# Substitutions in an antibody Fv against an Ada metal-binding domain

The target was the Ada DNA repair metal-binding domain-containing protein from Hyphomicrobiales.

Target sequence: MSKSPANLHRALDEAACWQAVQTRDKTADGQFWYGVRTTGVFCRPHCPSRPARRENVTFHATRAEAIEAGYRPCKRCKPDDERR

Starting Fv, with heavy chain (HC) and light chain (LC) each numbered sequentially: VH: QVQLVQSGAEVKKPGASVKVSCETSGYTSDDTASSWVRQAPGHGLEWMGWIFPYDGETNYAQKLQGRVTMTTDTSTSTAYMELRSLRSDDTAVYYCARSEEESLNLAYWGQGTLVTVSS VL: DIQMTQSPSSVSASVGDRVTITCRASQGVNFFLAWFQHKPGKAPKLLIYAADFLESGVPSRFSGSGSGTDFTLTISSLQPEDFATYYCQQINPDSGTFGQGTRLEIK

The two are predicted to dock like this:
């Protein structure tokens, strides 16, 4: 069960993350980001874009992790904009 | 029904510029990329770059930096690609392509524009 | 720049054959890989995106697989209309490099 360096930070509860995405929960902003395999973007939890299917979503504790995975920032929710 | 219609074929001399247009119909969103791809005779497809109409952000193929400009006019749903300082090896069919939503996947393609560069 | 290398450069096959085309990236691209069909005189047609998602309207005999650096397009039972050149494309915010193409000829 020893994990990569990500276990030195808070581990993401994927069920809770998915709930936040489904409800577009603004209070989750900054707590995690999600990537959408079919579009290749990563988003804030409350992104107004069309809902992705769960199997096409990945969760990331940081923007850097999403970028390293190859996602680009969504143009609608601008997850790379530090002021938001 | 999404349709991309490109401007007509062009014949140019070395050193000139060409500007190809690509008008999209059946599309209601400005947040999808417009991409340009070309194919020289006897060669494969070559990605030239993309532009997002929403904010004007562009990325160009490294070999074309400094010679290409991509723009959009959202009021007419038209993308433009201008290639300057033309050389004979710029002879190609130039395609515009567009994605659905925020994807960079090239789902919709124009009919192609032949640009011939000859002395 | 990421280089995309396709194999084979060309293939001759008969109707009904299984055909496999491979694409290798010079560095990891995760699942950000698309496949296209291109016929003379026509615009390219998207077949597969995100490595293994079938584009709407594309026959189910087409499938994609792979991740990272090694990717495969498979046609499970070749049809006469599948005679074309096939390209992979790496999709990256900074580039959209295509492979050199694989020409599929019907015997």
């Amino acid at each position: 069960m020893s994990k990569s360096p990500a276990n030195l930070h808070r581990a993401l509860d994927e069920a809770a993350c998915w709930q936040a995405v489904q409800t577009r929960d603004k209070t989750a902003d900054g707590q995690f980001w999600y990537g959408v395999r079919t579009t290749g973007v990563f988003c804030r939890p409350h992104c107004p874009s069309r809902p992705a299917r769960r199997e096409n979503v990945t969760f990331h504790a940081t923007r850097a992790e999403a970028i390293e995975a190859g996602y680009r920032p969504c143009k609608r929710c601008k997850p790379d904009d530090e002021r938001r | 029904q999404v349709q991309l219609v490109q401007s007509g074929a062009e014949v140019k001399k070395p050193g000139a510029s060409v500007k190809v247009s690509c008008e999209t119909s059946g599309y209601t969103s400005d947040d999808t990329a417009s991409s340009w791809v070309r194919q020289a005779p006897g060669h494969g497809l070559e990605w030239m770059g993309w532009i997002f109409p929403y904010d004007g952000e562009t990325n160009y193929a490294q070999k074309l930096q400094g010679r290409v400009t991509m723009t959009t006019d959202t009021s007419t749903s038209t993308a433009y690609m201008e290639l300057r300082s033309l050389r004979s090896d710029d002879t190609a069919v130039y395609y515009c392509a567009r994605s659905e939503e925020e994807s960079l996947n090239l789902a919709y393609w124009g009919q192609g524009t032949l640009v011939t560069v000859s002395s | 720049d990421i280089q995309m290398t396709q194999s084979p450069s060309s293939v001759s096959a008969s109707v009904g054959d299984r055909v496999t085309i491979t694409c290798r990236a010079s560095q990891g691209v995760n699942f950000f890989l698309a496949w296209f069909q291109h016929k003379p005189g026509k615009a390219p047609k998207l077949l597969i995106y995100a490595a293994d998602f079938l584009e709407s309207g594309v026959p189910s005999r087409f499938s994609g697989s792979g991740s990272g650096t090694d990717f495969t397009l498979t046609i499970s039972s070749l049809q006469p209309e599948d005679f074309a050149t096939y390209y992979c494309q790496q999709i990256n915010p900074d580039s959209g490099t295509f492979g050199q193409g694989t020409r599929l000829e019907i015997k």

All structures and binding changes described here were predicted by computer, not measured in the lab.

## The loops facing target R72, K75 and R76

The first mutant, HC D31Y with LC P93R, was computed to be favorable and became the baseline. In CDR-H1, HC Y31 traded a salt bridge with target R76 for packing on K75 and R76, whose long aliphatic stems can support a ring. In CDR-L3, LC R93 reached beyond target R72 to I67 and Y71. HC E101 also switched its salt bridge from target R50 to R76.

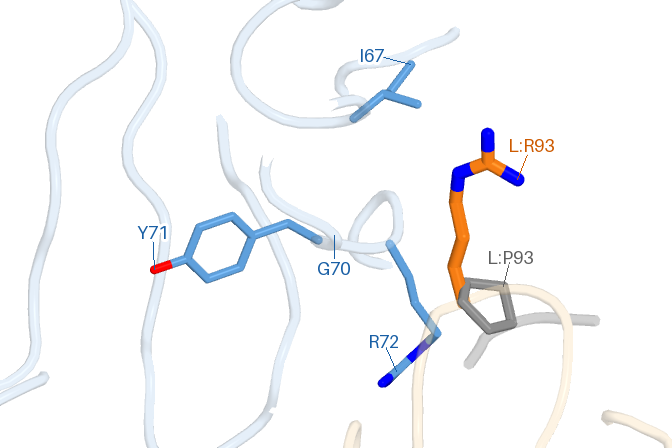
LC P93R beside target I67, G70, Y71 and R72, with the old side chain gray, the new one orange and target residues blue. Each close-up shows one of several predicted models, with close polar atoms joined by dashes; some don't hold up in repeat predictions, and the text doesn't count them.

HC E101K/E102L, in CDR-H3, was predicted to be harmful and was dropped. Both salt bridges to target R76 disappeared, and HC K101 sat near the like charge of target R50. HC L102 kept a backbone hydrogen bond to target R72 and packed on R76, but this basic patch probably disfavored the added positive charge.

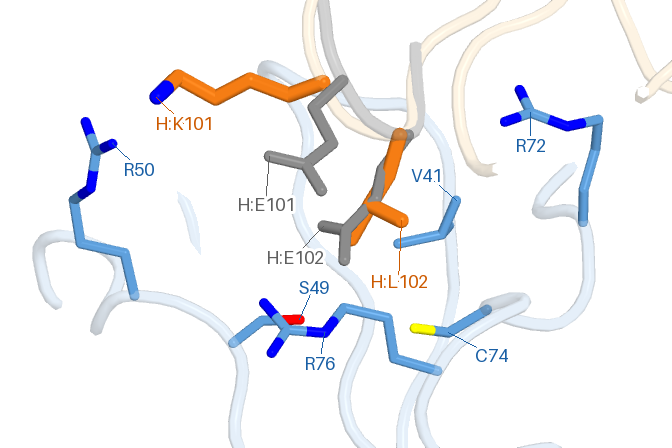
HC E101K/E102L near target R50, R72 and R76.

Pairing HC Y54E with LC F32L was predicted to be harmless but no improvement, so the baseline stayed. In CDR-H2, HC E54 replaced packing on target K75 and K78, and a hydrogen bond to K78, with a salt bridge to K78. In CDR-L1, LC L32 kept target G70 but lost G40 and Y71. Gains and losses may have offset each other.

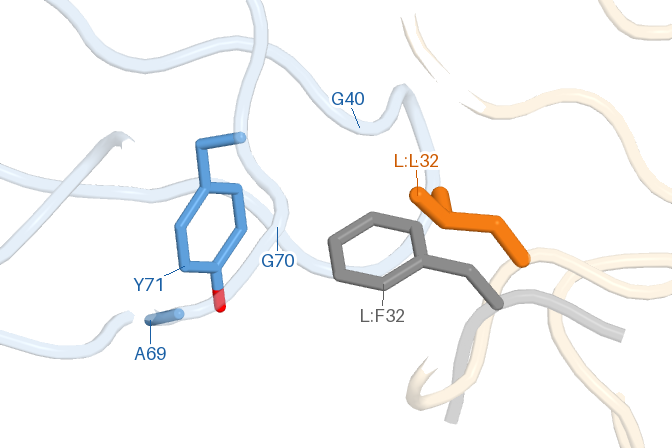
LC F32L beside target G40, G70 and Y71.

HC E102T/L104P was computed to be strongly unfavorable. No reliable complex emerged, so its contacts could not be read. In the baseline, HC E102 bound target R72 and R76 while HC L104 packed on R72. A β-branched residue and a proline so close together may have distorted CDR-H3.

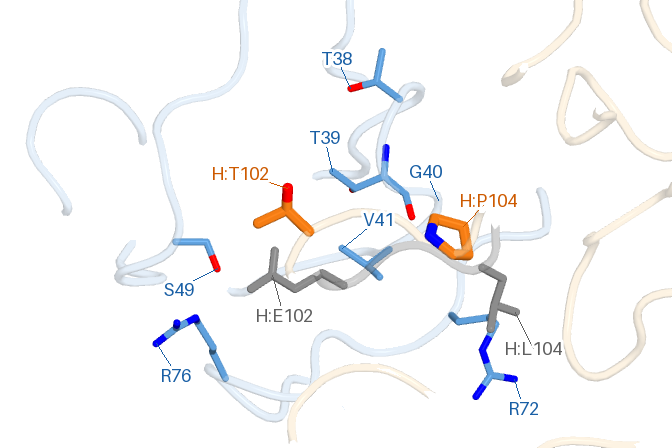
HC E102T/L104P near target T39, R72 and R76.

The mutant combining HC Y31F/F52Y/L104F with LC F53L was predicted to be harmful. The new HC rings kept their predecessors' packing partners, but LC L53, in CDR-L2, held only target R37 and let go of T38 and N56. The HC E101 salt bridge and the HC E102 backbone bond to target R72 also vanished. Even conservative substitutions could thus disturb other contacts.

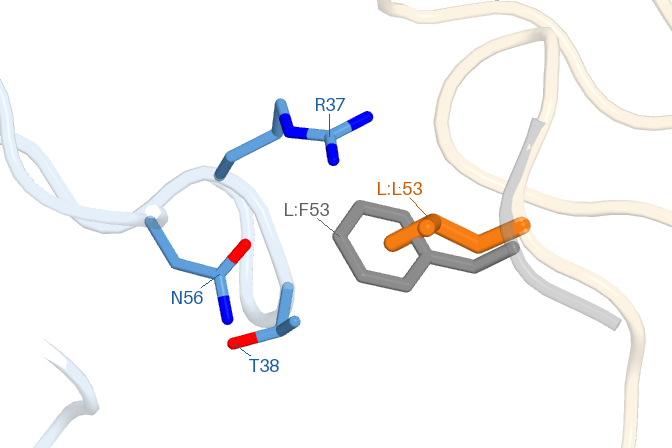
LC F53L beside target R37, T38 and N56.

## CDR-L3 and the acidic heavy-chain loops

HC Y54I/E101D with LC N92S/R93G was computed to be favorable, and all four substitutions were carried forward. HC I54 still packed on target K75 but left K78, and HC D101 gave up the R76 salt bridge, only grazing T39. LC S92 lost a faint touch on target G70, LC G93 shed the arginine's packing, and LC A50 now packed on target R37.

These mostly reduced contacts did not explain the gain. Removing an arginine beside target R72 may have relieved repulsion, though the earlier mutant that introduced it had also improved.

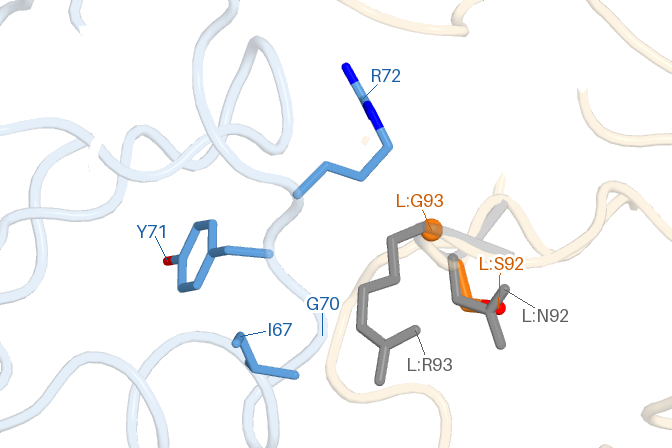
LC N92S/R93G near target I67, G70, Y71 and R72.

HC T32S/E57D was predicted to be helpful and became the baseline. HC position 32, in CDR-H1, had no stable target contact before or after, and HC D57, in CDR-H2, kept the salt bridge to target K75. A shorter acid may hold that lysine with less flexibility, but the contacts showed no clear cause. In this baseline's model, HC D101 paired with target R76, and LC G93 made a backbone hydrogen bond with target G70.

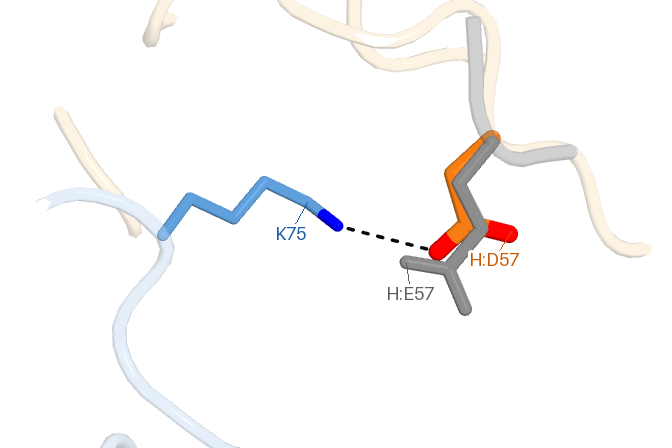
HC E57D beside target K75.

HC Y31D/D101G was computed to be unfavorable. HC D31 regained its original salt bridge to target R76 at the expense of the ring's packing on K75 and R76. HC G101 made no lasting contact, and HC E102 lost its own bridge to R76. An acid in CDR-H1 apparently could not make up for these losses.

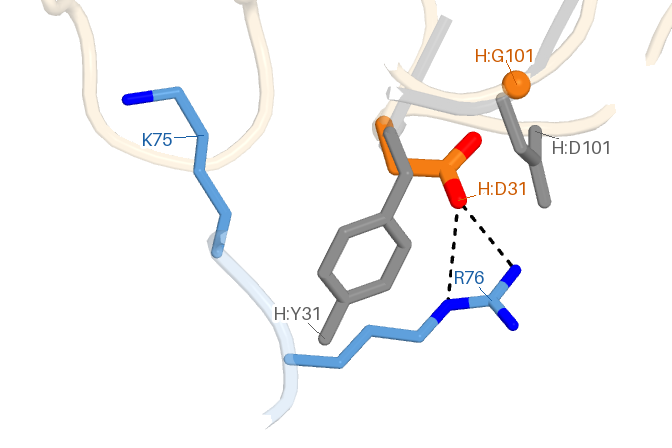
HC Y31D/D101G near target K75 and R76.

## CDR-H3 and its light-chain neighbors

For HC L104I with LC F31P, the prediction was severely harmful. HC I104 still packed on target R72, whereas LC P31, in CDR-L1, kept R37 but lost Y71. HC E102 gained a hydrogen bond to target S49 and lost those to the backbone of K75 and R76. Either the proline or the isoleucine's branching could have shifted the fit.

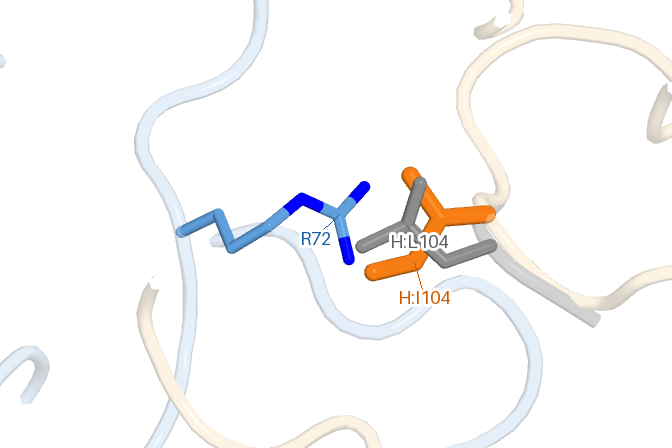
HC L104I beside target R72.

HC E102D with LC F31D was computed to be unfavorable. HC D102 kept the backbone bond to target R72 and the R76 salt bridge. One carbon shorter, it no longer packed on target C74 and K75 or reached the backbone of K75 and R76. LC D31 exchanged packing on target R37 and Y71 for a salt bridge to R37. Matching the target's charge seemed insufficient when reach and packing were lost.

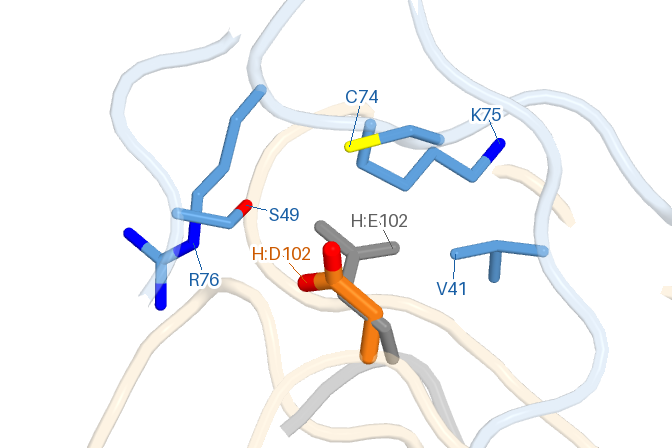
HC E102D near target C74, K75 and R76.

HC T28D/Y31D/S103G with LC G93P was predicted to be harmful. HC position 28 remained out of steady contact, HC D31 again traded packing for a bridge to target R76, and HC G103 retained little of the serine's contact with target T39. LC P93, which lacks a backbone NH, packed on target R72 in place of the hydrogen bond with G70. HC E102 also slipped off target C74 and K75.

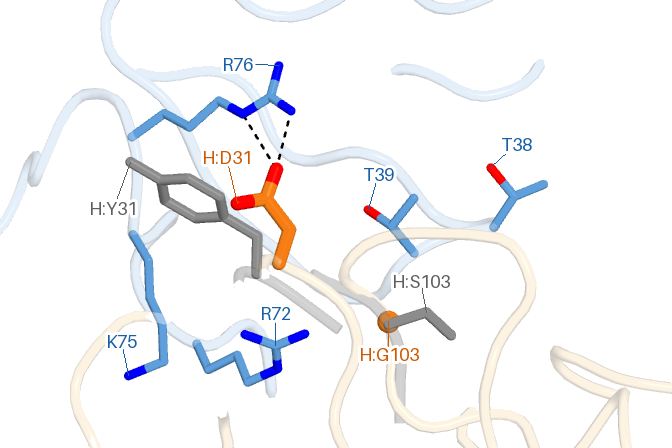
HC Y31D/S103G near target T39, K75 and R76.

HC E102Y with LC D94E was computed to be about neutral and was not adopted. HC Y102 lost the salt bridge and the hydrogen bonds to the target's K75 and R76 backbone, but kept its backbone bond to R72 and packed on S49, C74 and R76. In CDR-L3, LC E94 turned a marginal contact with target R72 into packing. Charge at HC 102 therefore appeared replaceable, at least in this pairing.

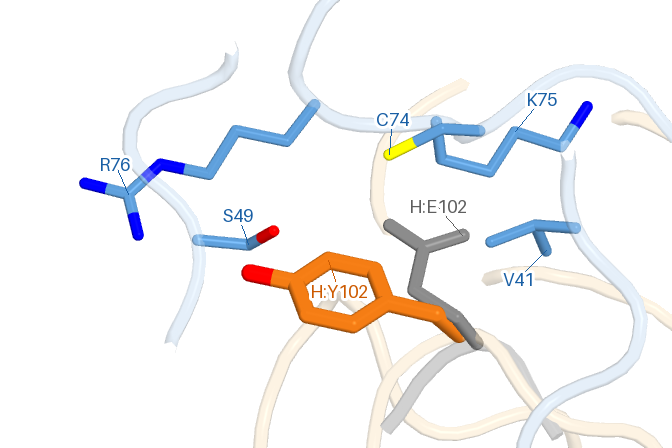
HC E102Y among target S49, C74, K75 and R76.

## The light-chain face around target R37

HC S103T with LC A50D was predicted to be very harmful and gave no dependable pose. In the baseline, HC S103 lay against target T39, and LC A50, in CDR-L2, hydrogen-bonded through its backbone to target R37. Both small residues may sit where there is little room for an extra methyl or a carboxylate, even beside an arginine.

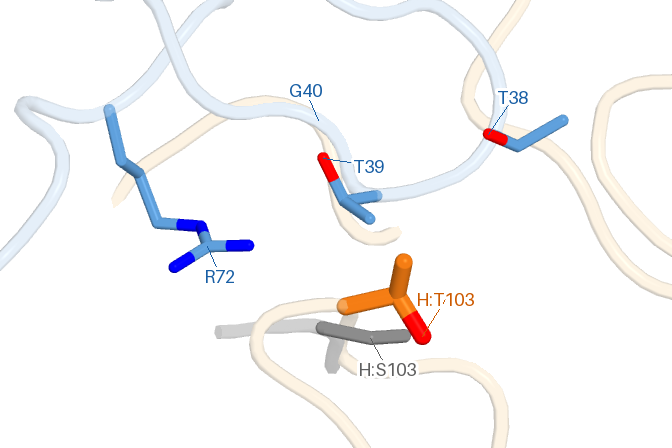
HC S103T laid onto the baseline's pose, near target T38, T39 and G40.

LC A50Y/F53T was computed to be highly unfavorable, and again the complex could not be placed with confidence. The tyrosine added bulk at the backbone contact with target R37, while the threonine removed a ring that had covered R37, T38 and N56. Crowding and lost packing were both plausible causes.

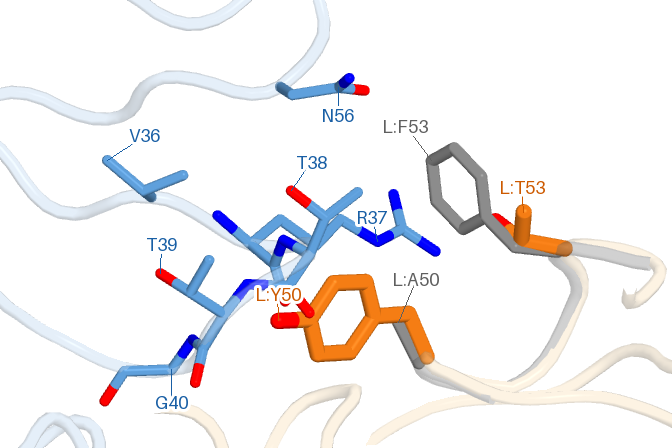
LC A50Y/F53T laid onto the baseline's pose, near target R37, T38 and N56.

HC Y31L with LC F32A/D52T/D94Q was predicted to be markedly harmful. LC A32 lost the ring's packing on target G40, G70 and Y71, where the glycines offer a flat surface suited to an aromatic. LC T52 reduced a salt bridge with target R37 to a hydrogen bond, and LC Q94 lost a faint contact with R72. HC L31 packed only on target K75, and HC E102 lost its bonds to R76.

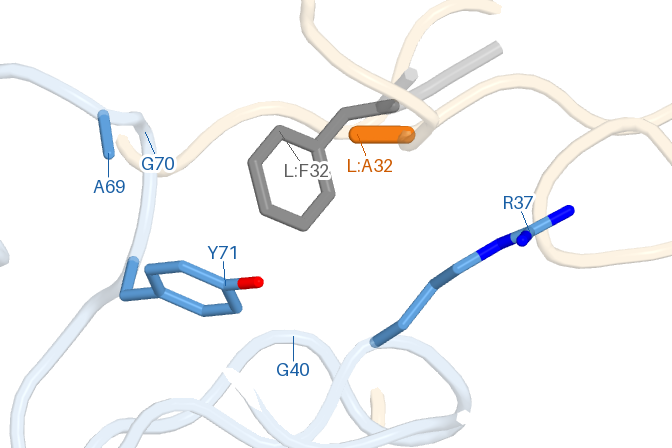
LC F32A near target G40, G70 and Y71.

## CDR-H2, CDR-H3 and the target's lysine and arginine side chains

HC I54V/E102P was computed to be unfavorable. HC V54 still packed on target K75, but HC P102 abandoned the glutamate's network with R72, C74, K75 and R76 and rested on T39. HC L104 gained contacts with target T39, G40 and V41, suggesting a rearranged loop that did not repay the loss.

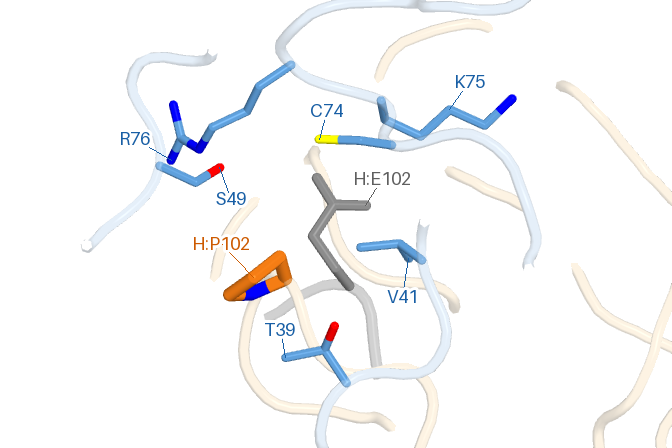
HC E102P near target T39, C74, K75 and R76.

HC D55E/N105S was predicted to be harmful. In CDR-H2, the longer HC E55 left target K75, where aspartate had both packed and paired, for a salt bridge with K78. In CDR-H3, the shorter HC S105 lost the hydrogen bond to the target's T38 backbone. The bond between LC G93 and target G70 went too. Side-chain length may matter at both substituted sites.

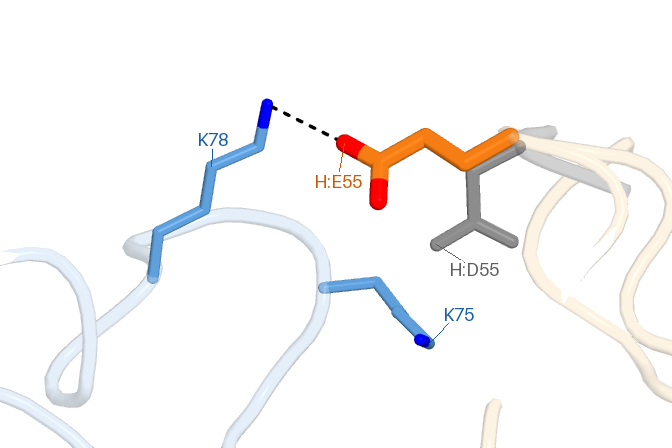
HC D55E beside target K75 and K78.

HC L104Y with LC S92N was computed to be strongly unfavorable. HC Y104 added target V41 to its packing on R72, and LC N92 only brushed A69, G70 and R72. Target R72 gained hydrogen bonds to the backbone of LC I91 and S95 but lost the one to HC E102, which also came away from K75. The larger ring may have displaced CDR-H3.

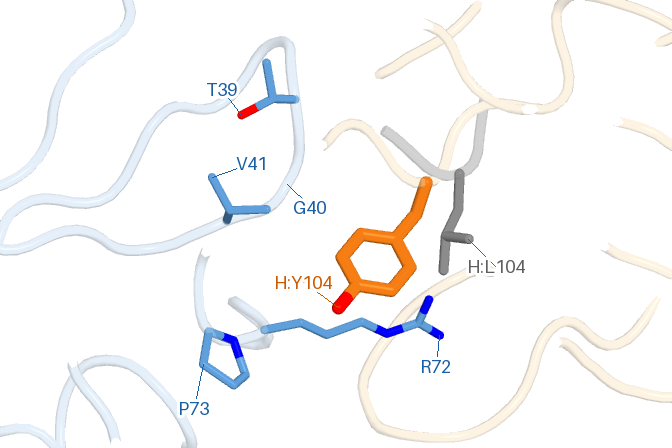
HC L104Y near target V41 and R72.

## The resulting interface

The best design carried HC D31Y/T32S/Y54I/E57D/E101D and LC N92S/P93G. It was predicted to bind far better than the starting Fv, with a confidently modelled interface.

Its sequence: VH: QVQLVQSGAEVKKPGASVKVSCETSGYTSDYSASSWVRQAPGHGLEWMGWIFPIDGDTNYAQKLQGRVTMTTDTSTSTAYMELRSLRSDDTAVYYCARSEDESLNLAYWGQGTLVTVSS VL: DIQMTQSPSSVSASVGDRVTITCRASQGVNFFLAWFQHKPGKAPKLLIYAADFLESGVPSRFSGSGSGTDFTLTISSLQPEDFATYYCQQISGDSGTFGQGTRLEIK

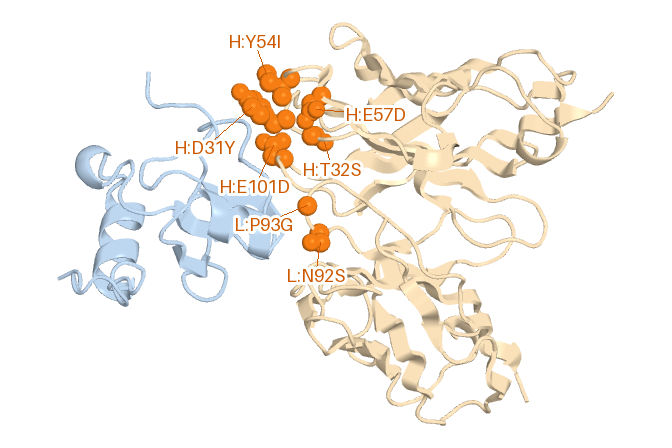
The final complex, with the target pale blue, the binder pale orange and side chains that differ from the start as orange spheres.

Because substitutions were always tested together, preferences at single positions remain inferences. Around target K75 and R76, the predictions favored acids combined with packing: aspartates at HC 55, 57 and 101, with HC Y31, F52 and I54 against the basic side chains. HC 102 suited glutamate, which reached the target backbone, although tyrosine was tolerated in one pairing. Near target T38, T39 and R72, they favored a small HC S103, the hydrogen-bonding HC N105 and leucine at HC 104, where every replacement came in a poorer mutant.

On the light chain, the predictions favored aromatics at LC 31, 32 and 53 over target R37, T38, G40, G70 and Y71. They also favored an acid at LC 52 for target R37, a small residue at LC 50, and glycine at LC 93 against the target's G70 backbone. They argued against prolines in CDR-H3 or CDR-L1, positive charge at HC 101, added bulk at HC 103, HC 104 or LC 50, and giving up a well-packed ring at HC 31 or LC 31 for a salt bridge.